# Minibinder contacts on a PPOX class F420-dependent oxidoreductase

A tryptophan, lying in a patch of tyrosine and phenylalanine side chains, was the most distinctive residue of the binding site on this target, a TIGR03667 family PPOX class F420-dependent oxidoreductase from Chloroflexota. An 80-residue minibinder met that patch and the polar surface around it mainly through helices 2 and 4. All structures and binding effects described here were computed, and none was measured.

Target sequence: MPLLHVYDDRCLQCRWRRDSSEGCGGDRGREDENNCMIDFNSKLGRLAKKHIKSEYFIWLTTVDSTGTPQPRPVWFVWEDDSFLMYSQAKAHKLKHIQRNPQVALHFNTEDDLGEERIIIFSGEAKIDEHCPPAEKNRAYMKKYKSGIARLGATPEQFGNEYSVAVRITPTKLRG

Starting binder sequence: MESQKELLKEARVALAESPDFSEEEASRIANALEKQIEKGTLSEKTLERILRKAKQSAKSKDEEYKDSIKDSLMELLFRA

Each step applied one or two swaps to the binder and was compared with the baseline, the best design up to that point.

## The rim of the interface

Step 1 combined D67→E and E75→R in helix 4. Binder D67 had formed salt bridges with target R72 and K93 and hydrogen bonds to the backbone of H92 and K93, while binder E75 rested on target F57 and P73. The pair was inferior by the score. E67 kept the backbone bonds and the K93 bridge but lost R72, and R75 retained the old packing. Either the missing bridge or the added positive charge could have been responsible.

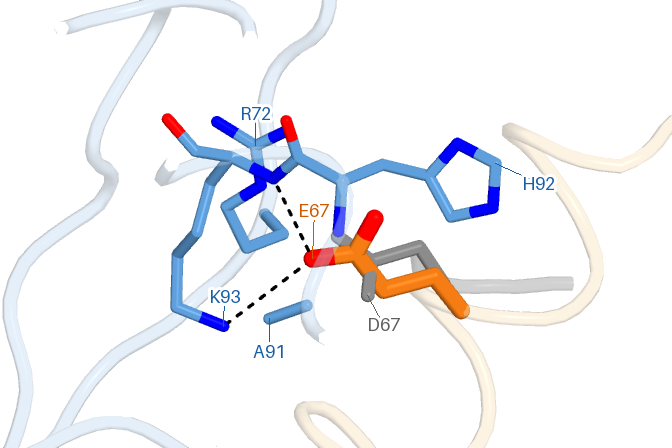
D67→E with target R72, A91, H92 and K93, showing the old side chain in gray, the new one in orange and target residues in blue. Each close-up shows one of several predicted models, with close polar atoms joined by dashes; the description keeps to bonds found in a majority of the models.

Step 2 paired D20→K, in a loop that only grazed target Q88 and K90, with Q36→E, in helix 2, where the glutamine hydrogen-bonded to the backbone of target R150. Predicted affinity fell. Neither new side chain made more than glancing contact, and binder P19 lost its backbone bond to target K90. Glutamate cannot donate a hydrogen bond as glutamine does, which may have contributed.

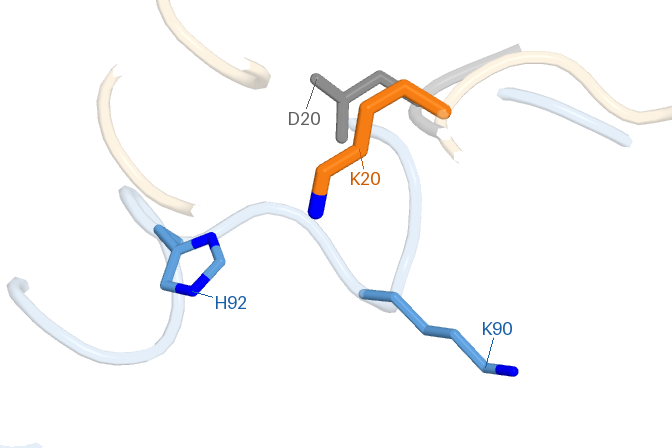
D20→K with target K90 and H92.

Step 3 introduced R28→H and E63→H. Binder R28 had lain along target G152, A153 and Q157, and binder E63 against target H92. Together the swaps were predicted to destabilize the complex severely. The variant could not be placed on the target reliably, so its contacts offered no explanation and neither histidine could be singled out.

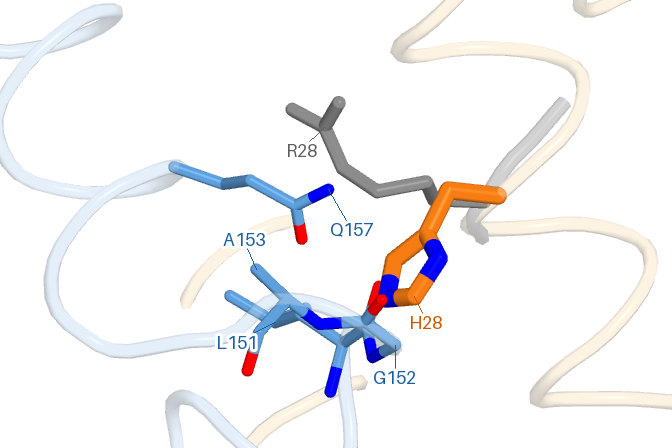
R28→H, overlaid on the baseline pose, with target L151, G152, A153 and Q157.

Step 4 tested Q36→R alone, again replacing the glutamine bonded to the backbone of target R150. The swap was predicted to boost binding, and the variant became the baseline. The contacts did not explain the gain: binder R36 gave up the hydrogen bond and placed its positive charge close to that of R150.

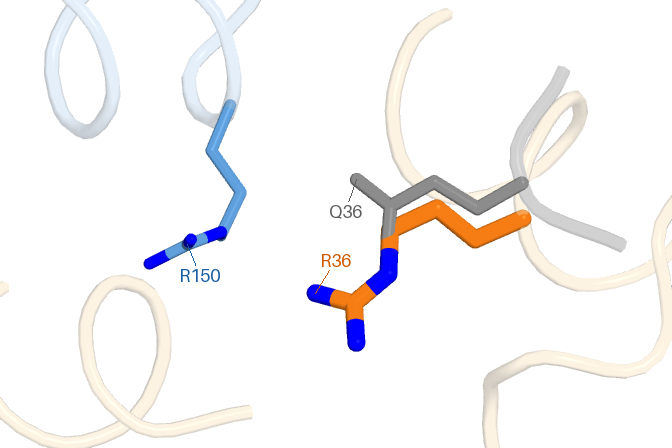
Q36→R with target R150.

## Helix 4 and the aromatic patch

Step 5 joined K70→Q to F78→V. Binder K70 had hydrogen-bonded to target Q88 and Y162, and binder F78 had nestled among target Y56, F57, W75 and G147. Predicted affinity fell steeply. The glutamine found no lasting partner, while the valine lost F57 and picked up L151. A shorter polar side chain and a smaller hydrophobic one probably both fitted less well, although their effects were not separated.

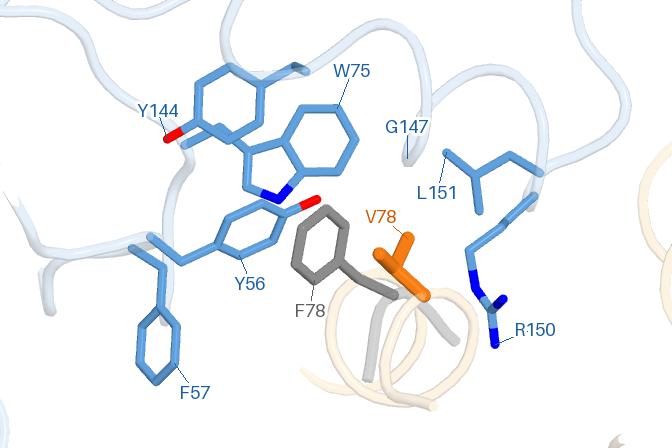
F78→V with target Y56, F57, W75, Y144, G147, R150 and L151.

In step 6, M74→R replaced a methionine that leaned on target L151. The swap was predicted to be damaging. The arginine reached target W75 and Y162 as well, but binder K70 lost its hydrogen bond to Y162, binder E25 its packing on that ring, and binder S22 its bond to target E161. A large charged group in this hydrophobic spot may have unsettled the neighboring polar contacts.

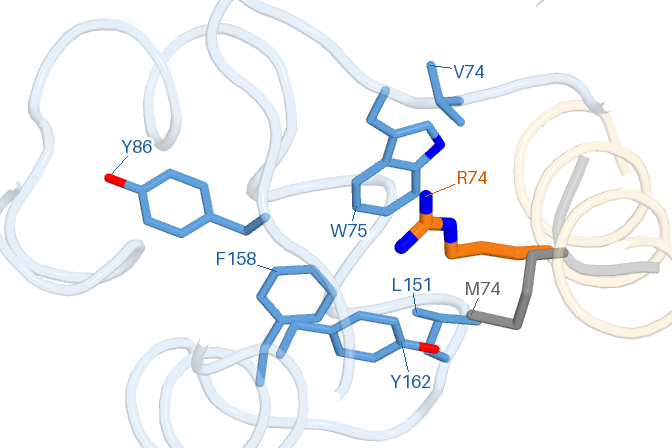
M74→R with target V74, W75, Y86, L151, F158 and Y162.

Step 7 combined M74→I and F78→M, altering both the contact with target L151 and the ring seated in the aromatic patch. This variant was inferior by the score. Binder I74 added target W75 and Y162, and binder M78 kept the phenylalanine's partners and added Y144, but binder P19, S22 and E25 each lost a contact. Shape therefore seemed to matter more than the length of the list of hydrophobic neighbors.

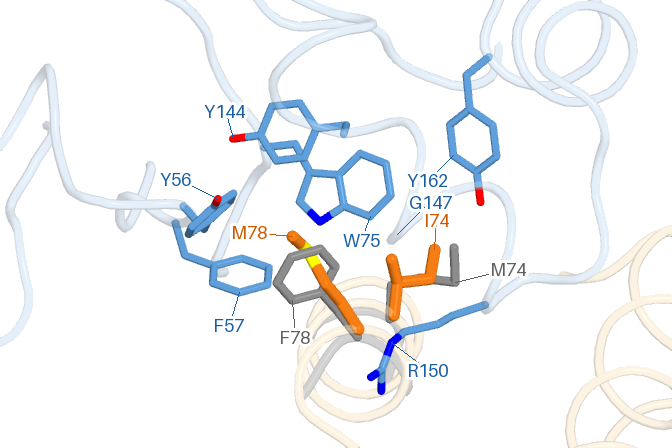
F78→M and M74→I with target Y56, F57, W75, Y144, G147, R150 and Y162.

Step 8, E63→I, changed a residue whose backbone hydrogen-bonded to target H92 in this baseline. Predicted affinity was essentially unchanged, and the swap was not retained. The isoleucine rested against H92 instead, suggesting that this contact did not need a negative charge.

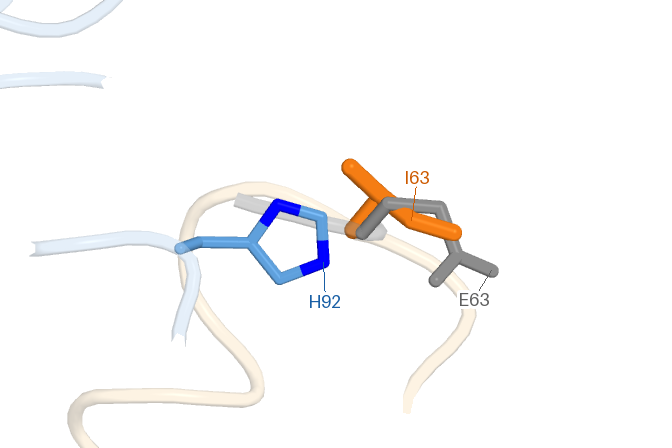
E63→I with target H92.

Step 9, D71→T, replaced an aspartate that lay against target R72 and formed a salt bridge with K93. The swap was predicted to diminish binding greatly. The threonine touched R72 and P73 but could not make the bridge, and binder S22 and E25 lost their hydrogen bonds to target E161 and Q88. The carboxylate was probably needed to complement this basic stretch of the target.

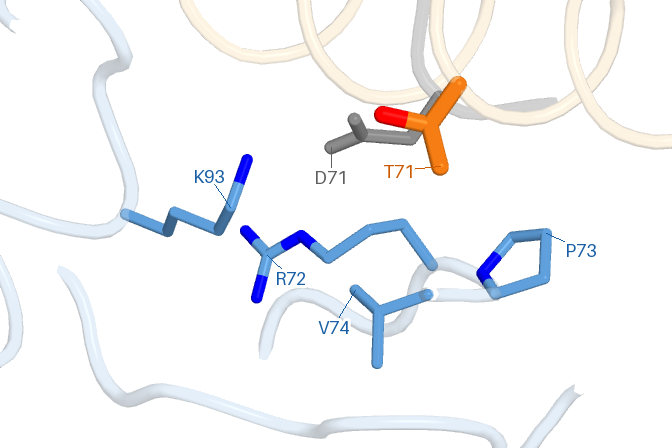
D71→T with target R72, P73, V74 and K93.

## Polar contacts and their neighbors

Step 10 made the swap E64→D. Binder E64 had hydrogen-bonded to target S65 and H96 while pressing against the like-charged target D64. The change was predicted to stabilize the complex and was carried forward. The aspartate kept the H96 bond, lost the one to S65, and packed against target Q70 and H96. It remained close to target D64, so a snugger fit of the shorter side chain was a likelier reason than relief of repulsion.

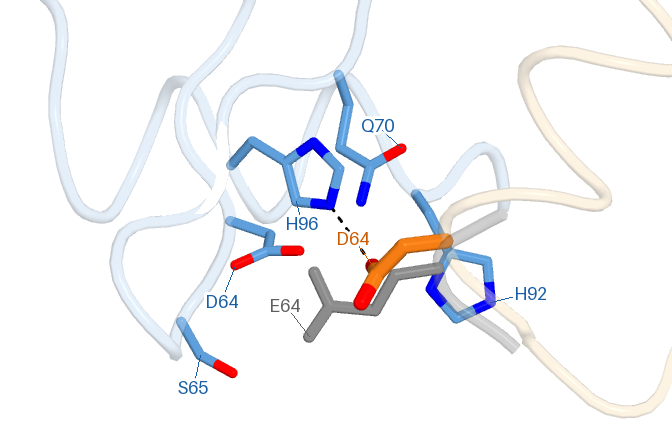
E64→D with target D64, S65, Q70, H92 and H96.

Step 11, E25→Q, neutralized a helix 2 glutamate that hydrogen-bonded to target Q88 and Y162 and sat close to the acidic E161. Predicted affinity dropped sharply. The glutamine bonded to E161 in place of its former partners, and binder R28 gained a salt bridge there, but the bonds from binder S22 to E161 and binder K70 to Y162 disappeared. The carboxylate appeared to organize a network worth more than the cost of a nearby like charge.

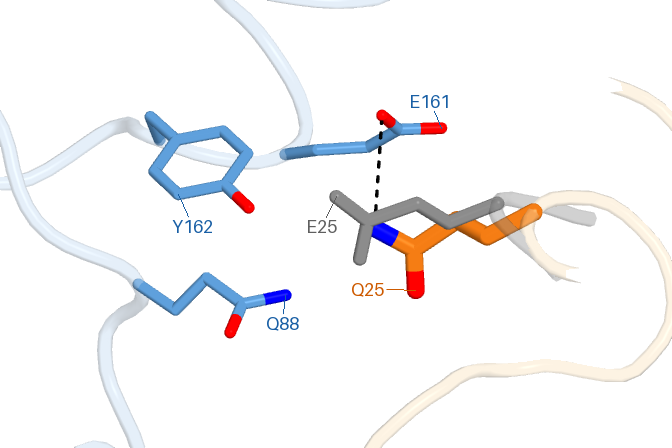
E25→Q with target Q88, E161 and Y162.

Step 12 combined E25→Q, at the glutamate bonded to target Q88 and Y162, with R79→M, at an arginine resting on target F57. The pair was predicted to be highly damaging. Binder M79 stayed on F57, while Q25 again turned to target E161. Since E25→Q alone had produced a large loss, little could be inferred about the methionine.

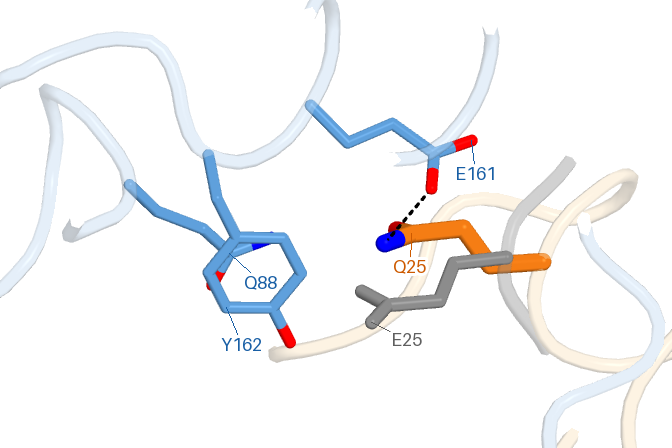
E25→Q with target Q88, E161 and Y162.

In step 13, E63→P replaced a glutamate that now packed against target H92. The swap was predicted to be tolerated, with no clear gain, and the baseline stood. Proline kept the contact, and binder D64 gained a hydrogen bond to H92. As with isoleucine, the result suggested a permissive position.

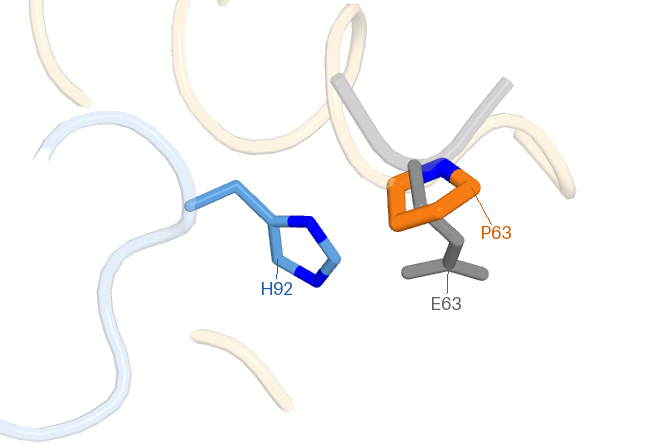
E63→P with target H92.

Step 14, L76→V, altered a helix 4 residue with no persistent target partner. The variant was inferior by the score. Valine made no lasting contact either, so the interface did not account for the loss. Its lower helix propensity or poorer packing within the binder might have done so.

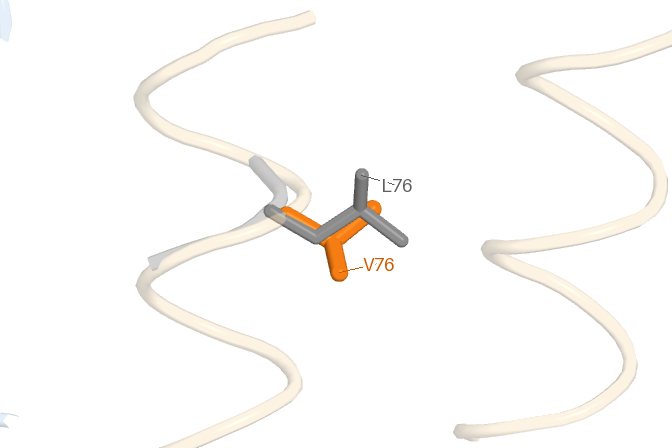
L76→V, with no target residue close enough to be drawn.

## Helix 4 and the surface around target Y162

Step 15 paired D67→E with E75→T. Binder D67 had bridged target R72 and K93, and binder E75 had lain on target F57 and P73. The combination was predicted to be advantageous, and both swaps entered the baseline. As in step 1, E67 kept K93 and the backbone bonds but lost R72, while T75 preserved the packing. The contrast suggested that a small neutral residue suited F57 and P73 better than arginine, although the baselines differed and neither swap was tested alone.

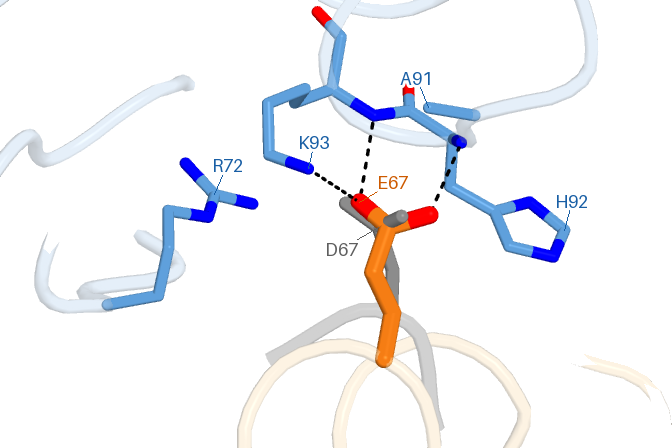
D67→E with target R72, A91, H92 and K93.

Step 16 brought together S22→R, at a loop serine hydrogen-bonded to target E161, and E63→S, at the contact with target H92. The pair was predicted to diminish binding. Binder R22 formed a salt bridge with E161 and S63 a hydrogen bond with H92, yet binder R28 left target A153 and binder S68 lost its bond to the backbone of target P71. The bulky arginine may have shifted the fit, but its effect was not isolated.

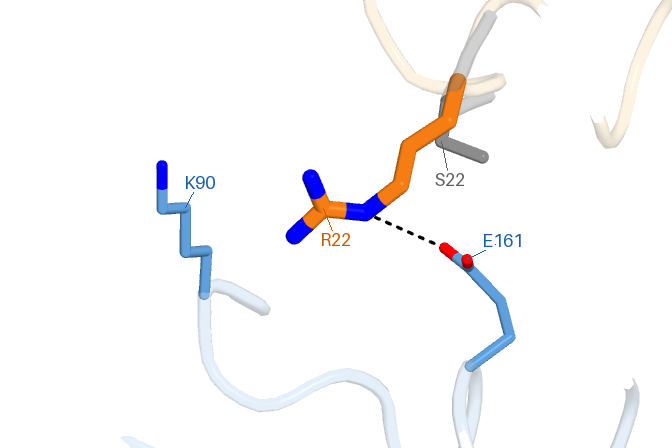
S22→R with target K90 and E161.

Step 17 applied E25→Q to the updated baseline, in which the glutamate still bonded to target Q88 and Y162. Predicted affinity fell, clearly but less steeply than before. The glutamine again switched to target E161, and binder S22 and K70 lost the same hydrogen bonds, supporting an organizing role for the carboxylate.

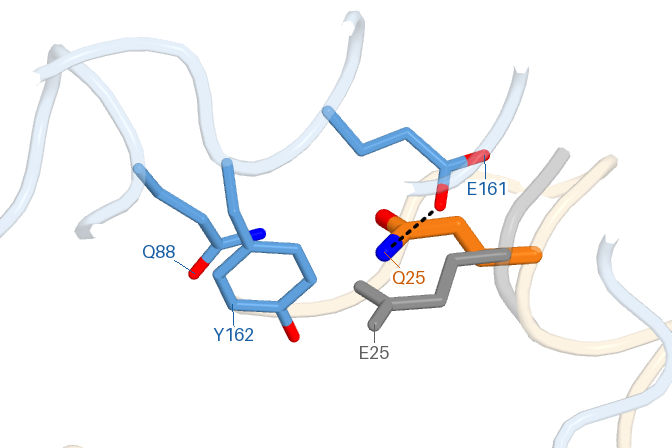
E25→Q with target Q88, E161 and Y162.

Step 18, M74→V, shortened a methionine that now touched both target L151 and Y162. The swap was predicted to destabilize the complex strongly. The valine contacted target W75 and L151 but not Y162, and binder D20, S22 and E25 lost contacts. Taken with the arginine and isoleucine variants, this suggested a need for a side chain that was long, flexible and uncharged.

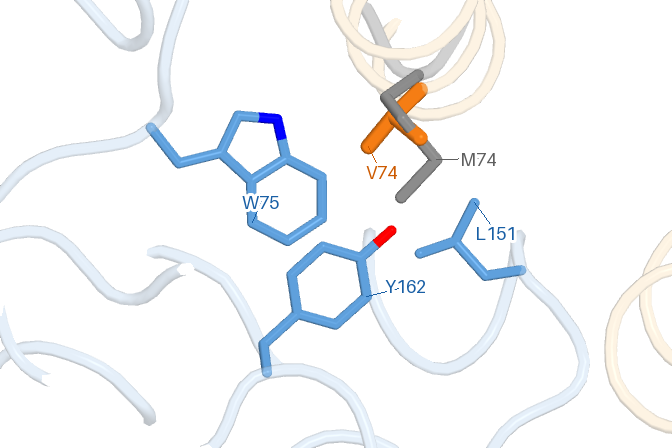
M74→V with target W75, L151 and Y162.

## The interface as a whole

The best design came from step 15 and carried Q36→R, E64→D, D67→E and E75→T. It was far superior to the starting binder by the score, and its interface was predicted with confidence.

Final binder sequence: MESQKELLKEARVALAESPDFSEEEASRIANALEKRIEKGTLSEKTLERILRKAKQSAKSKDEDYKESIKDSLMTLLFRA

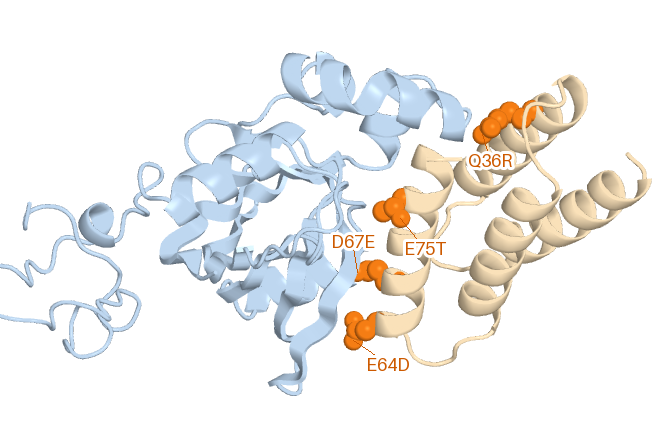
The whole final complex, with the target in pale blue, the binder in pale orange and side chains that differ from the start as orange spheres.

The predictions favored a hydrophobic core on helix 4, with binder F78 in the patch formed by target Y56, F57, W75, Y144 and G147, and binder M74 against target L151 and Y162. They also favored acids at binder positions 67 and 71, facing target K93, and glutamate at 25, which shared target Q88 and Y162 with binder K70. The support for F78 and K70 came only from paired swaps. Around this core, the preferred residues were arginine at binder position 36, aspartate at 64 and, together with E67, threonine at 75, while position 63 accepted isoleucine or proline.

The predictions argued against neutralizing binder E25 or D71, placing a charged or β-branched residue at 74, and replacing L76 with valine. They also gave little reason to pursue new contacts for their own sake, since variants that gained them while disturbing the network around target Q88, E161 and Y162 were repeatedly predicted to bind less well.